# A nanobody against a CxxC motif-containing protein from Alkalibacter

Target sequence, possibly a single domain of the protein: MGEIKKYTCVVCPKGCSLLVEKTKDEIIVTGQKCPRGVVYGKTEMTDPRRVITSTVAVAGGKEPITSVKTTAGVPKAQIFDVMSTINSVHLKSPCKRGDVIIKNINGTGADLVVTRSC

Starting nanobody (VHH) sequence: QVQLVESGGGSVQAGGSLRLSCAASGSLIYIGNMGWFRQAPGKEREGVAALDVFDGSTYYADSVKGRFTVSLDNAKNTVYLQMNSLKPEDTALYYCAAADFLGEPGLDEIDFQYWGQGTQVTVSA

Predicted structure:
């Protein structure tokens, strides 16, 4: 069974239009202008992932929130569960850019880190 | 899922050279950047050099430009850091790191997911 999908590659500024065909034995990506597009296309067809950026509450700082991100893509199917975990985070000032808030968040292999010192 | 093992650290006099190696193993298909960070005693860990594994683009801290070269041997899944004209200020614990292909390329440690244990480099005056 050949399944064909189109994706816009977002991993480089060129924004390639990818054509991805999944057959029984393989996944074929065309339209890419660099090898990174092949990995992106295969991943989108099989196990789409997203880097999550968000904010969390901060006590005792100049501002009541700071920004956070995951260090890697998390499975798209887990985004709501990961966001639920992020929404429960309360930090105390001071916090430093790069601080790991949660290691291996929700078992995804990605860490949640501070992106703005507070 | 990704393991990084550094080697090649040691002691050298100022002006000397060292070559660090970082062997990568495991599920490497999602890795987009590999690089080197260092942490000197009492200082924050800082990015030193990194390489985009897809197009070969390189990134260097200003303090090491012209002296250090990062390179990749795809056949061995090994990234190297050639360090020439070493200075006592280069003394630090050097870490290999690998970043997810979705992360921004460069030297920002918030984009690096996997880390080695570090190898010590000591440069005496």
């Amino acid at each position: 069974m050949g399944e064909i999908k189109k994706y816009t590659c977002v991993v480089c500024p060129k924004g390639c239009s990818l054509l991805v065909e999944k057959t029984k034995d393989e996944i074929i990506v065309t339209g890419q202008k660099c090898p990174r597009g092949v990995v992106y296309g295969k991943t989108e067809m099989t196990d789409p992932r997203r880097v999550i950026t968000s904010t969390v509450a901060v006590a005792g700082g100049k501002e009541p929130i700071t920004s956070v991100k995951t260090t890697a893509g998390v499975p798209k199917a887990q985004i709501f569960d990961v966001m639920s975990t992020i929404n429960s985070v309360h930090l105390k000032s001071p916090c430093k850019r790069g601080d790991v808030i949660i290691k291996n968040i929700n078992g995804t292999g990605a860490d949640l880190v501070v992106t703005r010192s507070c | 899922q990704v393991q990084l093992v550094e080697s090649g650290g040691g002691s050298v006099q100022a002006g000397g050279s060292l070559r660090l190696s970082c062997a990568a193993s495991g599920s490497l298909i999602y890795i987009g950047n590999m690089g080197w960070f260092r942490q000197a005693p009492g200082k924050e860990r800082e990015g030193v050099a990194a390489l985009d594994v897809f197009d070969g683009s390189t990134y260097y801290a200003d303090s090491v430009k012209g002296r250090f070269t990062v390179s990749l041997d795809n056949a061995k899944n090994t990234v190297y850091l050639q360090m020439n004209s070493l200075k006592p200020e280069d003394t630090a614990l050097y870490y290999c790191a690998a970043a997810d292909f979705l992360g921004e390329p460069g030297l920002d440690e918030i984009d690096f997911q996997y880390w080695g244990q570090g190898t010590q480099v000591t440069v005496s005056a």

The site had a helical side and a strand side. On the first, target Pro35, Arg36, Val39, Tyr40 and Thr43 met residues from all three of the binder's CDR loops. On the second, target Lys69 and Val113, with nearby loop residues such as Ala72 and Arg97, met CDR3.

All structures and outcomes described here were predicted by computation, and none was measured. Numbering is sequential along each chain and follows no antibody scheme. Substitutions were always made in the binder, and each variant was compared with the incumbent, the best design up to that point.

## The CDR loops across both sides of the site

Trial 1 combined I29L, F101L and I110H and ranked far worse than the starting design. In CDR3, Phe101 had rested against target Val11, Val39, Tyr40 and Thr43, and Ile110 against target Lys69, Val113 and Thr115, whereas Ile29 in CDR1 only grazed target Val39. The variant could not be placed reliably. A smaller leucine and a more polar histidine may have spoiled two hydrophobic patches at once.

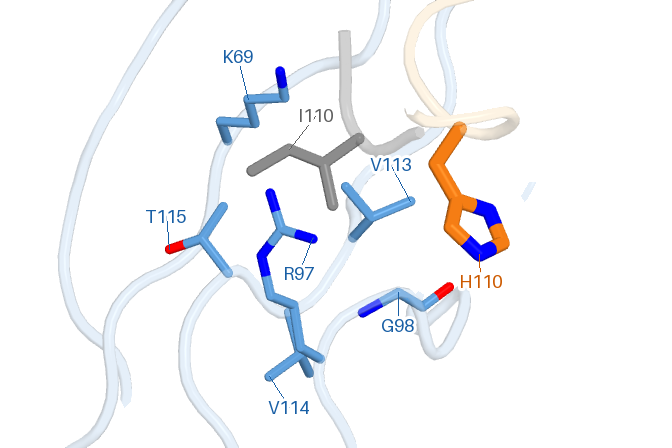
I110H beside target Lys69, Val113 and Thr115, with the old side chain gray, the new one orange and target residues blue. Each close-up shows one of several predicted models, with close polar atoms joined by dashes; the text goes by what most predictions agree on, which may be fewer bonds.

Trial 2, G32N with D111L, was strongly disfavored by the calculation. The backbone of Gly32 in CDR1 had hydrogen-bonded to target Arg36, and Asp111 in CDR3 had formed a salt bridge with target Lys69. No dependable complex emerged. Leucine offers lysine no polar partner, and asparagine may have crowded the arginine.

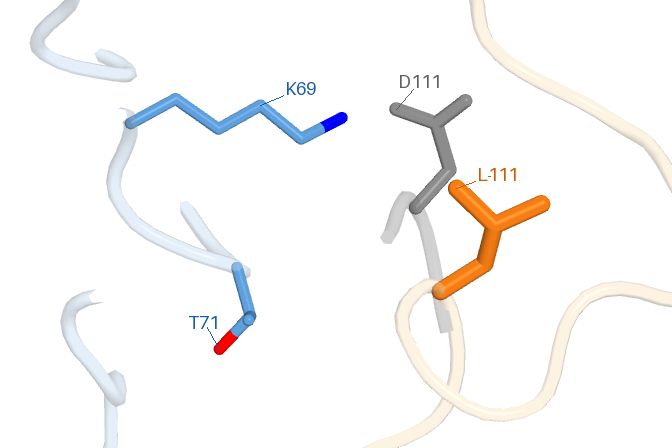
D111L with target Lys69 and Thr71.

In trial 3, Y30G and I110A ranked far worse. Tyr30 in CDR1 had leaned on target Thr43, while binder Ile110 covered the strand side. Both substitutions cut away nonpolar surface, which could explain why the binding mode became uncertain.

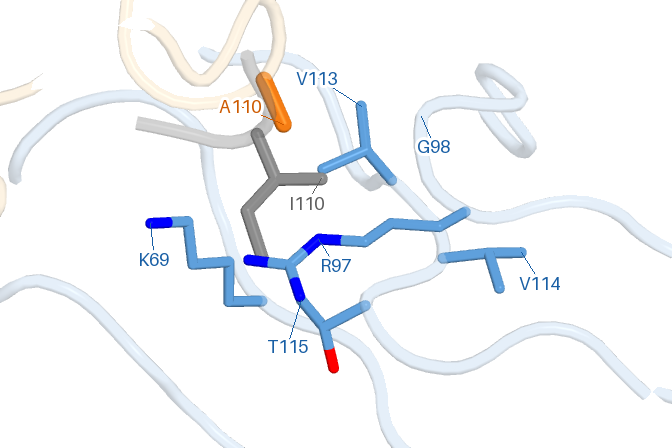
I110A facing target Lys69, Val113 and Thr115.

Trial 4 introduced F54H and D108N, which the calculation heavily disfavored. Phe54 in CDR2 had lain over target Pro35, Arg36 and Val39, and Asp108 in CDR3 had paired with target Arg97. The new residues kept roughly the old shapes, so the lack of a reliable placement suggested a need for the ring's hydrophobicity, the negative charge or both.

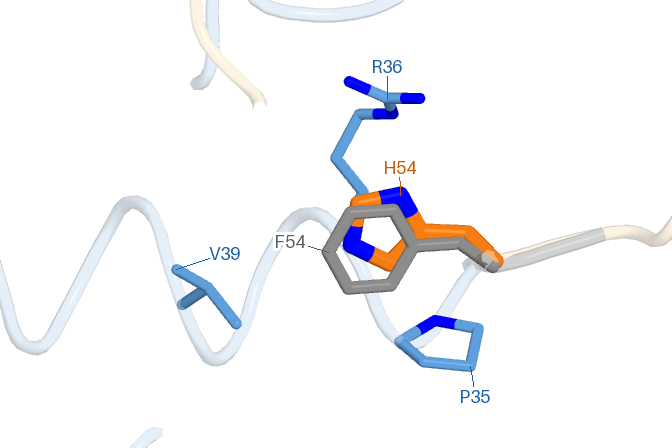
F54H, laid onto the earlier design's pose, near target Pro35, Arg36 and Val39.

## The start of CDR3 and the target helix

F101L and D108Y, in trial 5, ranked far below the incumbent. The binder gave up both the ring against the target helix and the carboxylate that had met target Arg97, and its position was left unresolved. Either loss could have been responsible.

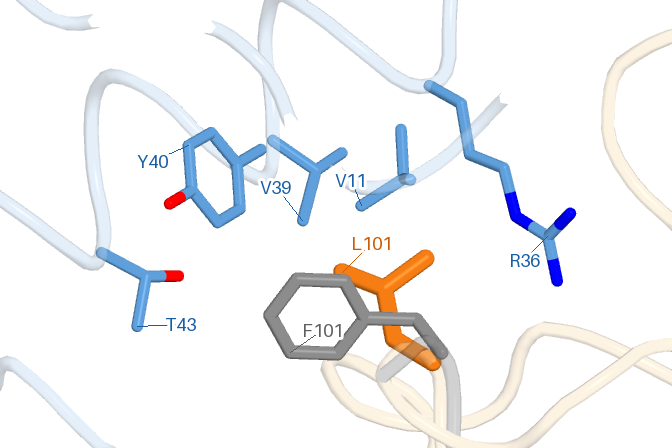
F101L among target Val11, Val39, Tyr40 and Thr43.

Trial 6 brought together N33H, D100E and F101Y and ranked far worse. Asp100 in CDR3 had touched target Ala72 and hydrogen-bonded to the backbone of target Gly73; Asn33 in CDR1 had only brushed target Arg36. No trustworthy structure resulted. The added methylene at binder position 100 or hydroxyl at 101 may have upset a close fit.

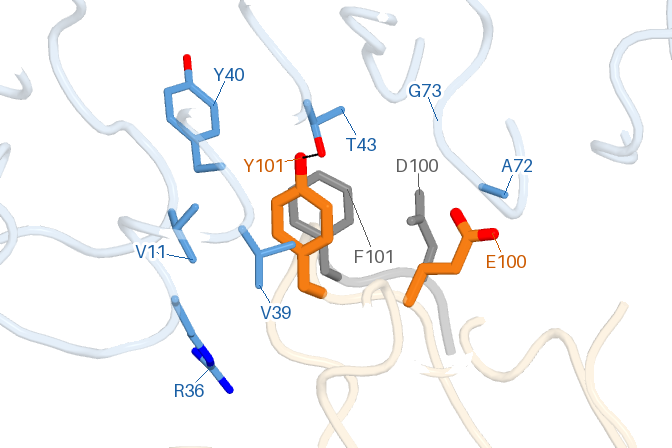
F101Y and D100E with target Val39, Tyr40, Ala72 and Gly73.

For trial 7, Y30I and F101I, the ranking was again far worse. Both original rings had contacted target Thr43, and without them the binder found no settled orientation. Isoleucine is hydrophobic, but its branched shape was perhaps a poor replacement for a flat ring against the helix.

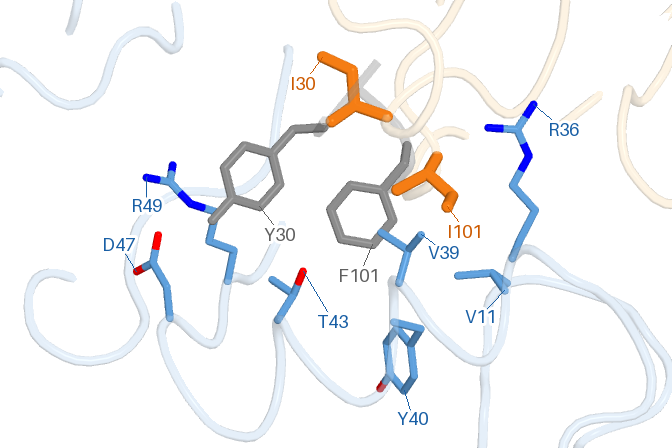
F101I and Y30I near target Val39, Tyr40, Thr43 and Arg49.

Trial 8 paired N33T with D100K and was strongly disfavored. Lysine cannot accept the hydrogen bond that binder Asp100 had received from target Gly73, and it added positive charge to a site already rich in it. That explanation remained an inference, since the complex was poorly defined and the binder's light contact with target Arg36 was altered too.

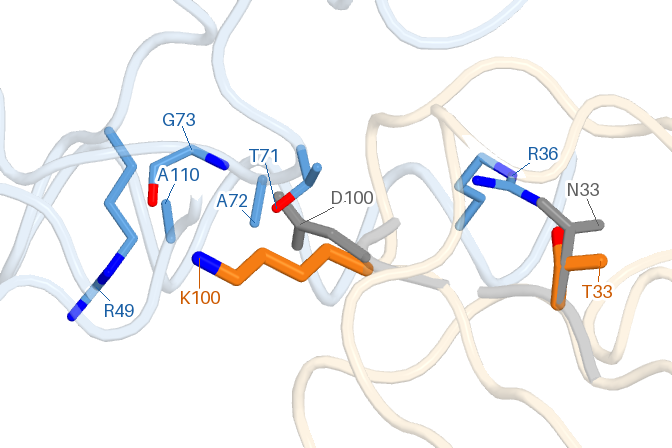
D100K and N33T, laid onto the earlier design's pose, with target Arg36, Ala72 and Gly73.

## Around target Lys69 and Arg49

Trial 9, G103A with D111N, ranked better, and both substitutions were carried forward. Binder Asn111 replaced the salt bridge to target Lys69 with a hydrogen bond, while Ala103 in CDR3 lightly touched target Arg36 where glycine had made no steady contact. A charge at binder position 111 was thus dispensable in this setting. Alanine may also have steadied the loop, but the two contributions could not be separated.

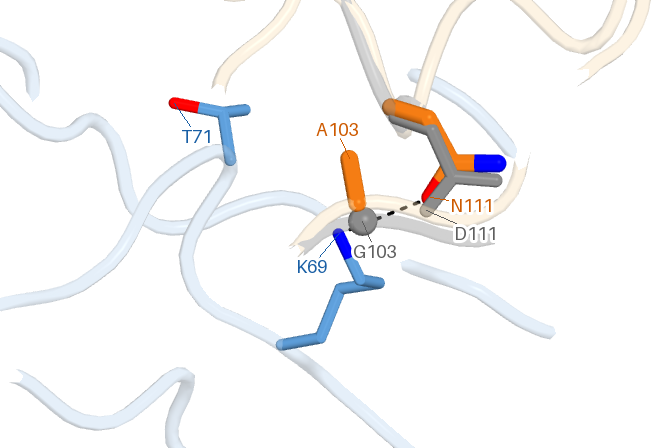
D111N and G103A, shown with target Lys69 and Thr71.

In trial 10, L102N and F112L ranked far worse than the new incumbent. Within CDR3, Leu102 had nestled against target Tyr40 and Arg49, whereas Phe112 scarcely reached target Thr71. The variant had no clear placement. Putting a polar amide into the leucine's nonpolar contact seemed the likelier cause.

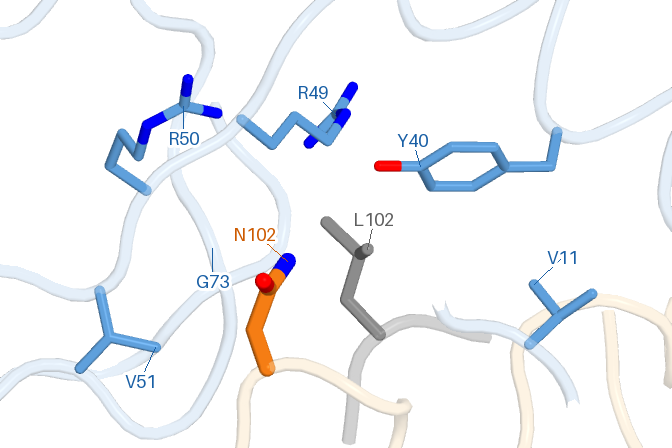
L102N beside target Tyr40, Arg49 and Val51.

Trial 11 made Y30L and N33F in CDR1; the calculation favored the pair, and this design became the incumbent. Binder Tyr30 had by then only a faint contact with target Thr43, and Leu30 instead settled against target Arg49, whose long side chain offers nonpolar surface. Binder Phe33, like the asparagine before it, merely skimmed target Arg36. The leucine's new contact was a plausible source of the gain, though it was not tested alone.

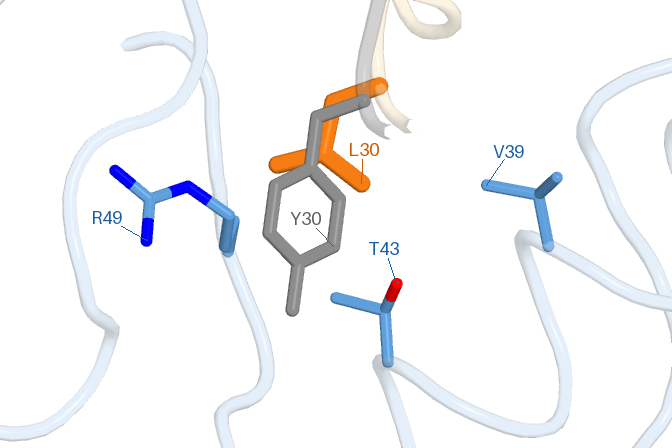
Y30L with target Val39, Thr43 and Arg49.

I110V and F112Y ranked worse in trial 12. Binder Val110 kept the backbone hydrogen bond to target Lys69 and still met target Arg97 and Val113, but it no longer reached target Thr115. Binder Tyr112 remained marginal at target Thr71. The missing methyl group probably left the strand side less well filled.

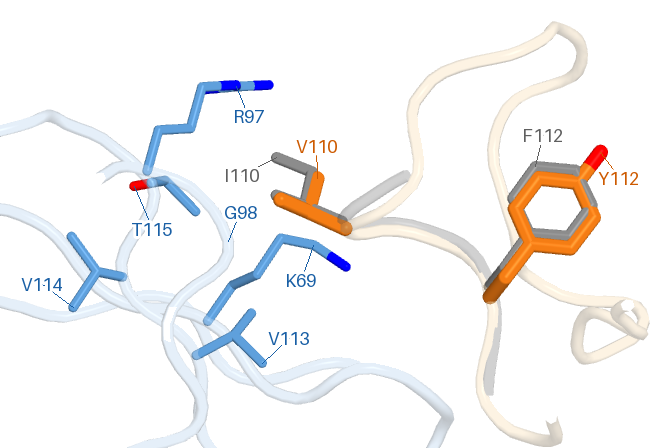
I110V and F112Y with target Lys69, Arg97, Val113 and Thr115.

## CDR2 and target Pro35

Trial 13, F54W with D100G, was heavily disfavored. Tryptophan may have been too large for the place binder Phe54 occupied over target Pro35, Arg36 and Val39, while glycine removed the side chain that bonded to target Gly73. The modelled complex was too uncertain to distinguish these effects.

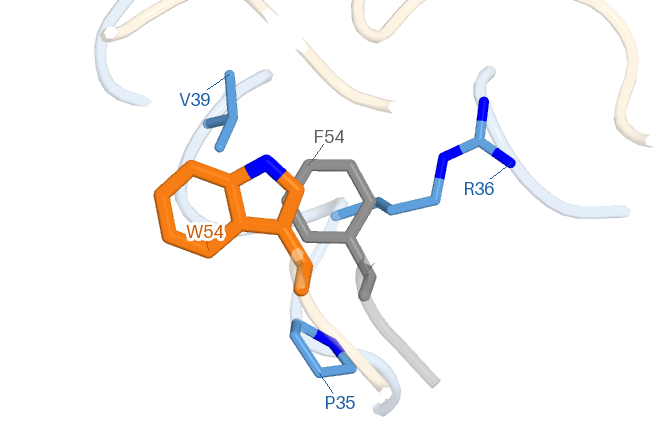
F54W at target Pro35, Arg36 and Val39.

With D52Y and F54L, trial 14 ranked far worse. Asp52 in CDR2 had formed a salt bridge with target Arg36, next to binder Phe54. Removing the charge and that ring together may have undone the loop's hold on the helix, and no reliable arrangement was found.

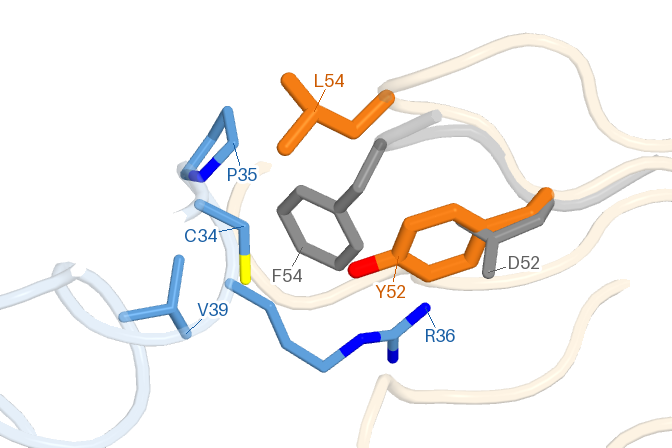
F54L and D52Y, laid onto the earlier design's pose, near target Pro35, Arg36 and Val39.

Trial 15 combined F54D and Q113S and fell far below the incumbent. Binder Asp54 gained a salt bridge to target Arg36 and still met Pro35 but lost Val39, and binder Phe101 lost its backbone hydrogen bond to that arginine. In CDR3, Gln113 had contacted target Ala72 and bonded to the backbone of target Gly109; the shorter serine lay against target Thr71 instead. The new ion pair apparently did not repay these losses.

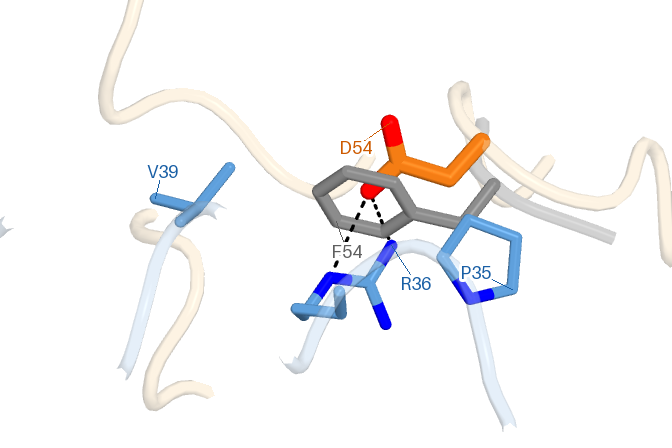
F54D beside target Pro35, Arg36 and Val39.

## Target Arg36 and the strand side

In trial 16, I29E, G32A and E109N ranked better, and all three were kept. Binder Ala32 pressed against target Arg36, which glycine had only grazed in the incumbent. Binder Glu29 stayed peripheral at target Val39, as did Asn109 of CDR3 at target Arg97 and Gly98. The gain came although binder Asp52 lost its salt bridge to target Arg36. A methyl group may have fitted where the asparagine of trial 2 could not, but the contacts did not settle which substitution helped.

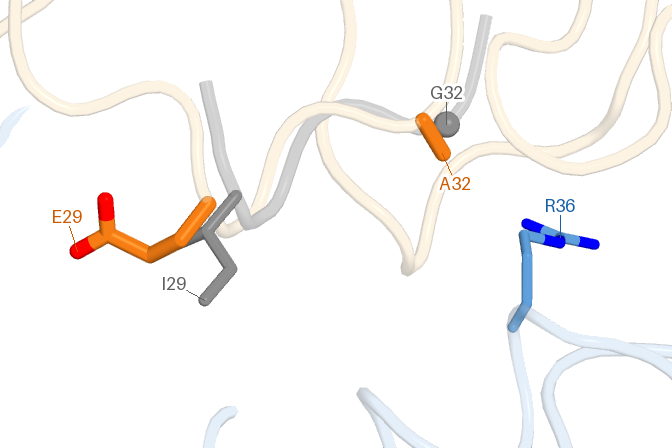
G32A and I29E with target Arg36.

Trial 17, I110W with Q113G, was strongly disfavored by the calculation. Binder Trp110 kept the backbone bond to target Lys69 but lost target Val113, and binder Gly113 gave up the contacts with target Ala72 and Gly109. Elsewhere, binder Leu30, Ala32 and Asp108 lost their interactions with target Arg49, Arg36 and Arg97, respectively. Such scattered losses suggested that the whole binder had shifted, perhaps to accommodate the indole.

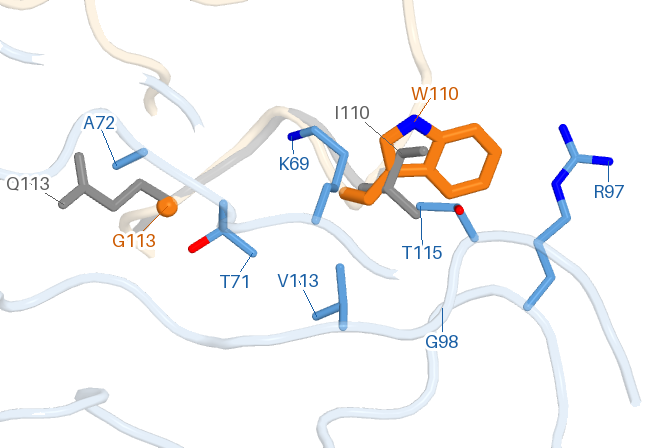
I110W and Q113G with target Lys69, Ala72, Val113 and Thr115.

## The whole interface

The best design came from trial 16 and ranked far better than the start, with a confidently predicted interface. It carried I29E, Y30L, G32A, N33F, G103A, E109N and D111N.

Final sequence: QVQLVESGGGSVQAGGSLRLSCAASGSLELIAFMGWFRQAPGKEREGVAALDVFDGSTYYADSVKGRFTVSLDNAKNTVYLQMNSLKPEDTALYYCAAADFLAEPGLDNINFQYWGQGTQVTVSA

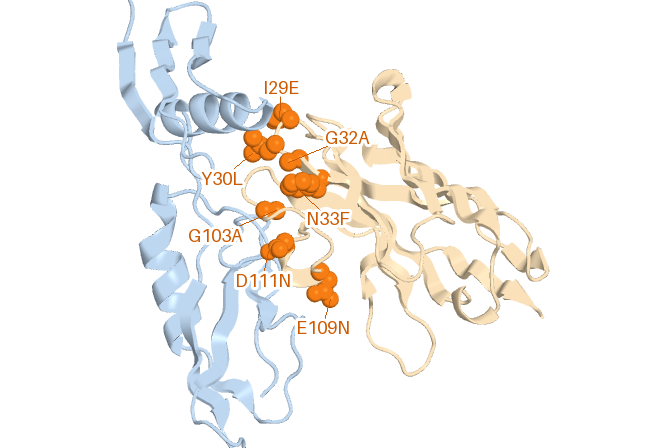
The final complex, with the target pale blue, the binder pale orange and side chains that differ from the start as orange spheres.

On the helical side, the predictions favored phenylalanine at binder positions 54 and 101, covering the target from Pro35 to Thr43, with leucines at 30 and 102 against target Arg49. Target Arg36 was surrounded by binder Ala32, Phe33 and Phe54 and hydrogen-bonded to the backbones of binder Phe101 and Ala103. In the best design it needed no salt bridge.

On the strand side, they favored isoleucine at binder position 110, flanked by polar partners: binder Asp108 for target Arg97, a neutral Asn111 for target Lys69, and Asp100 and Gln113 for the backbones of target Gly73 and Gly109.

The changes to avoid were replacing binder Phe54 or Phe101, resizing Ile110, making Leu102 polar and stripping those polar partners. Because every trial changed several residues, each of these preferences remained an inference. The predicted gains came from designs that kept the hydrophobic anchors and adjusted the residues around them.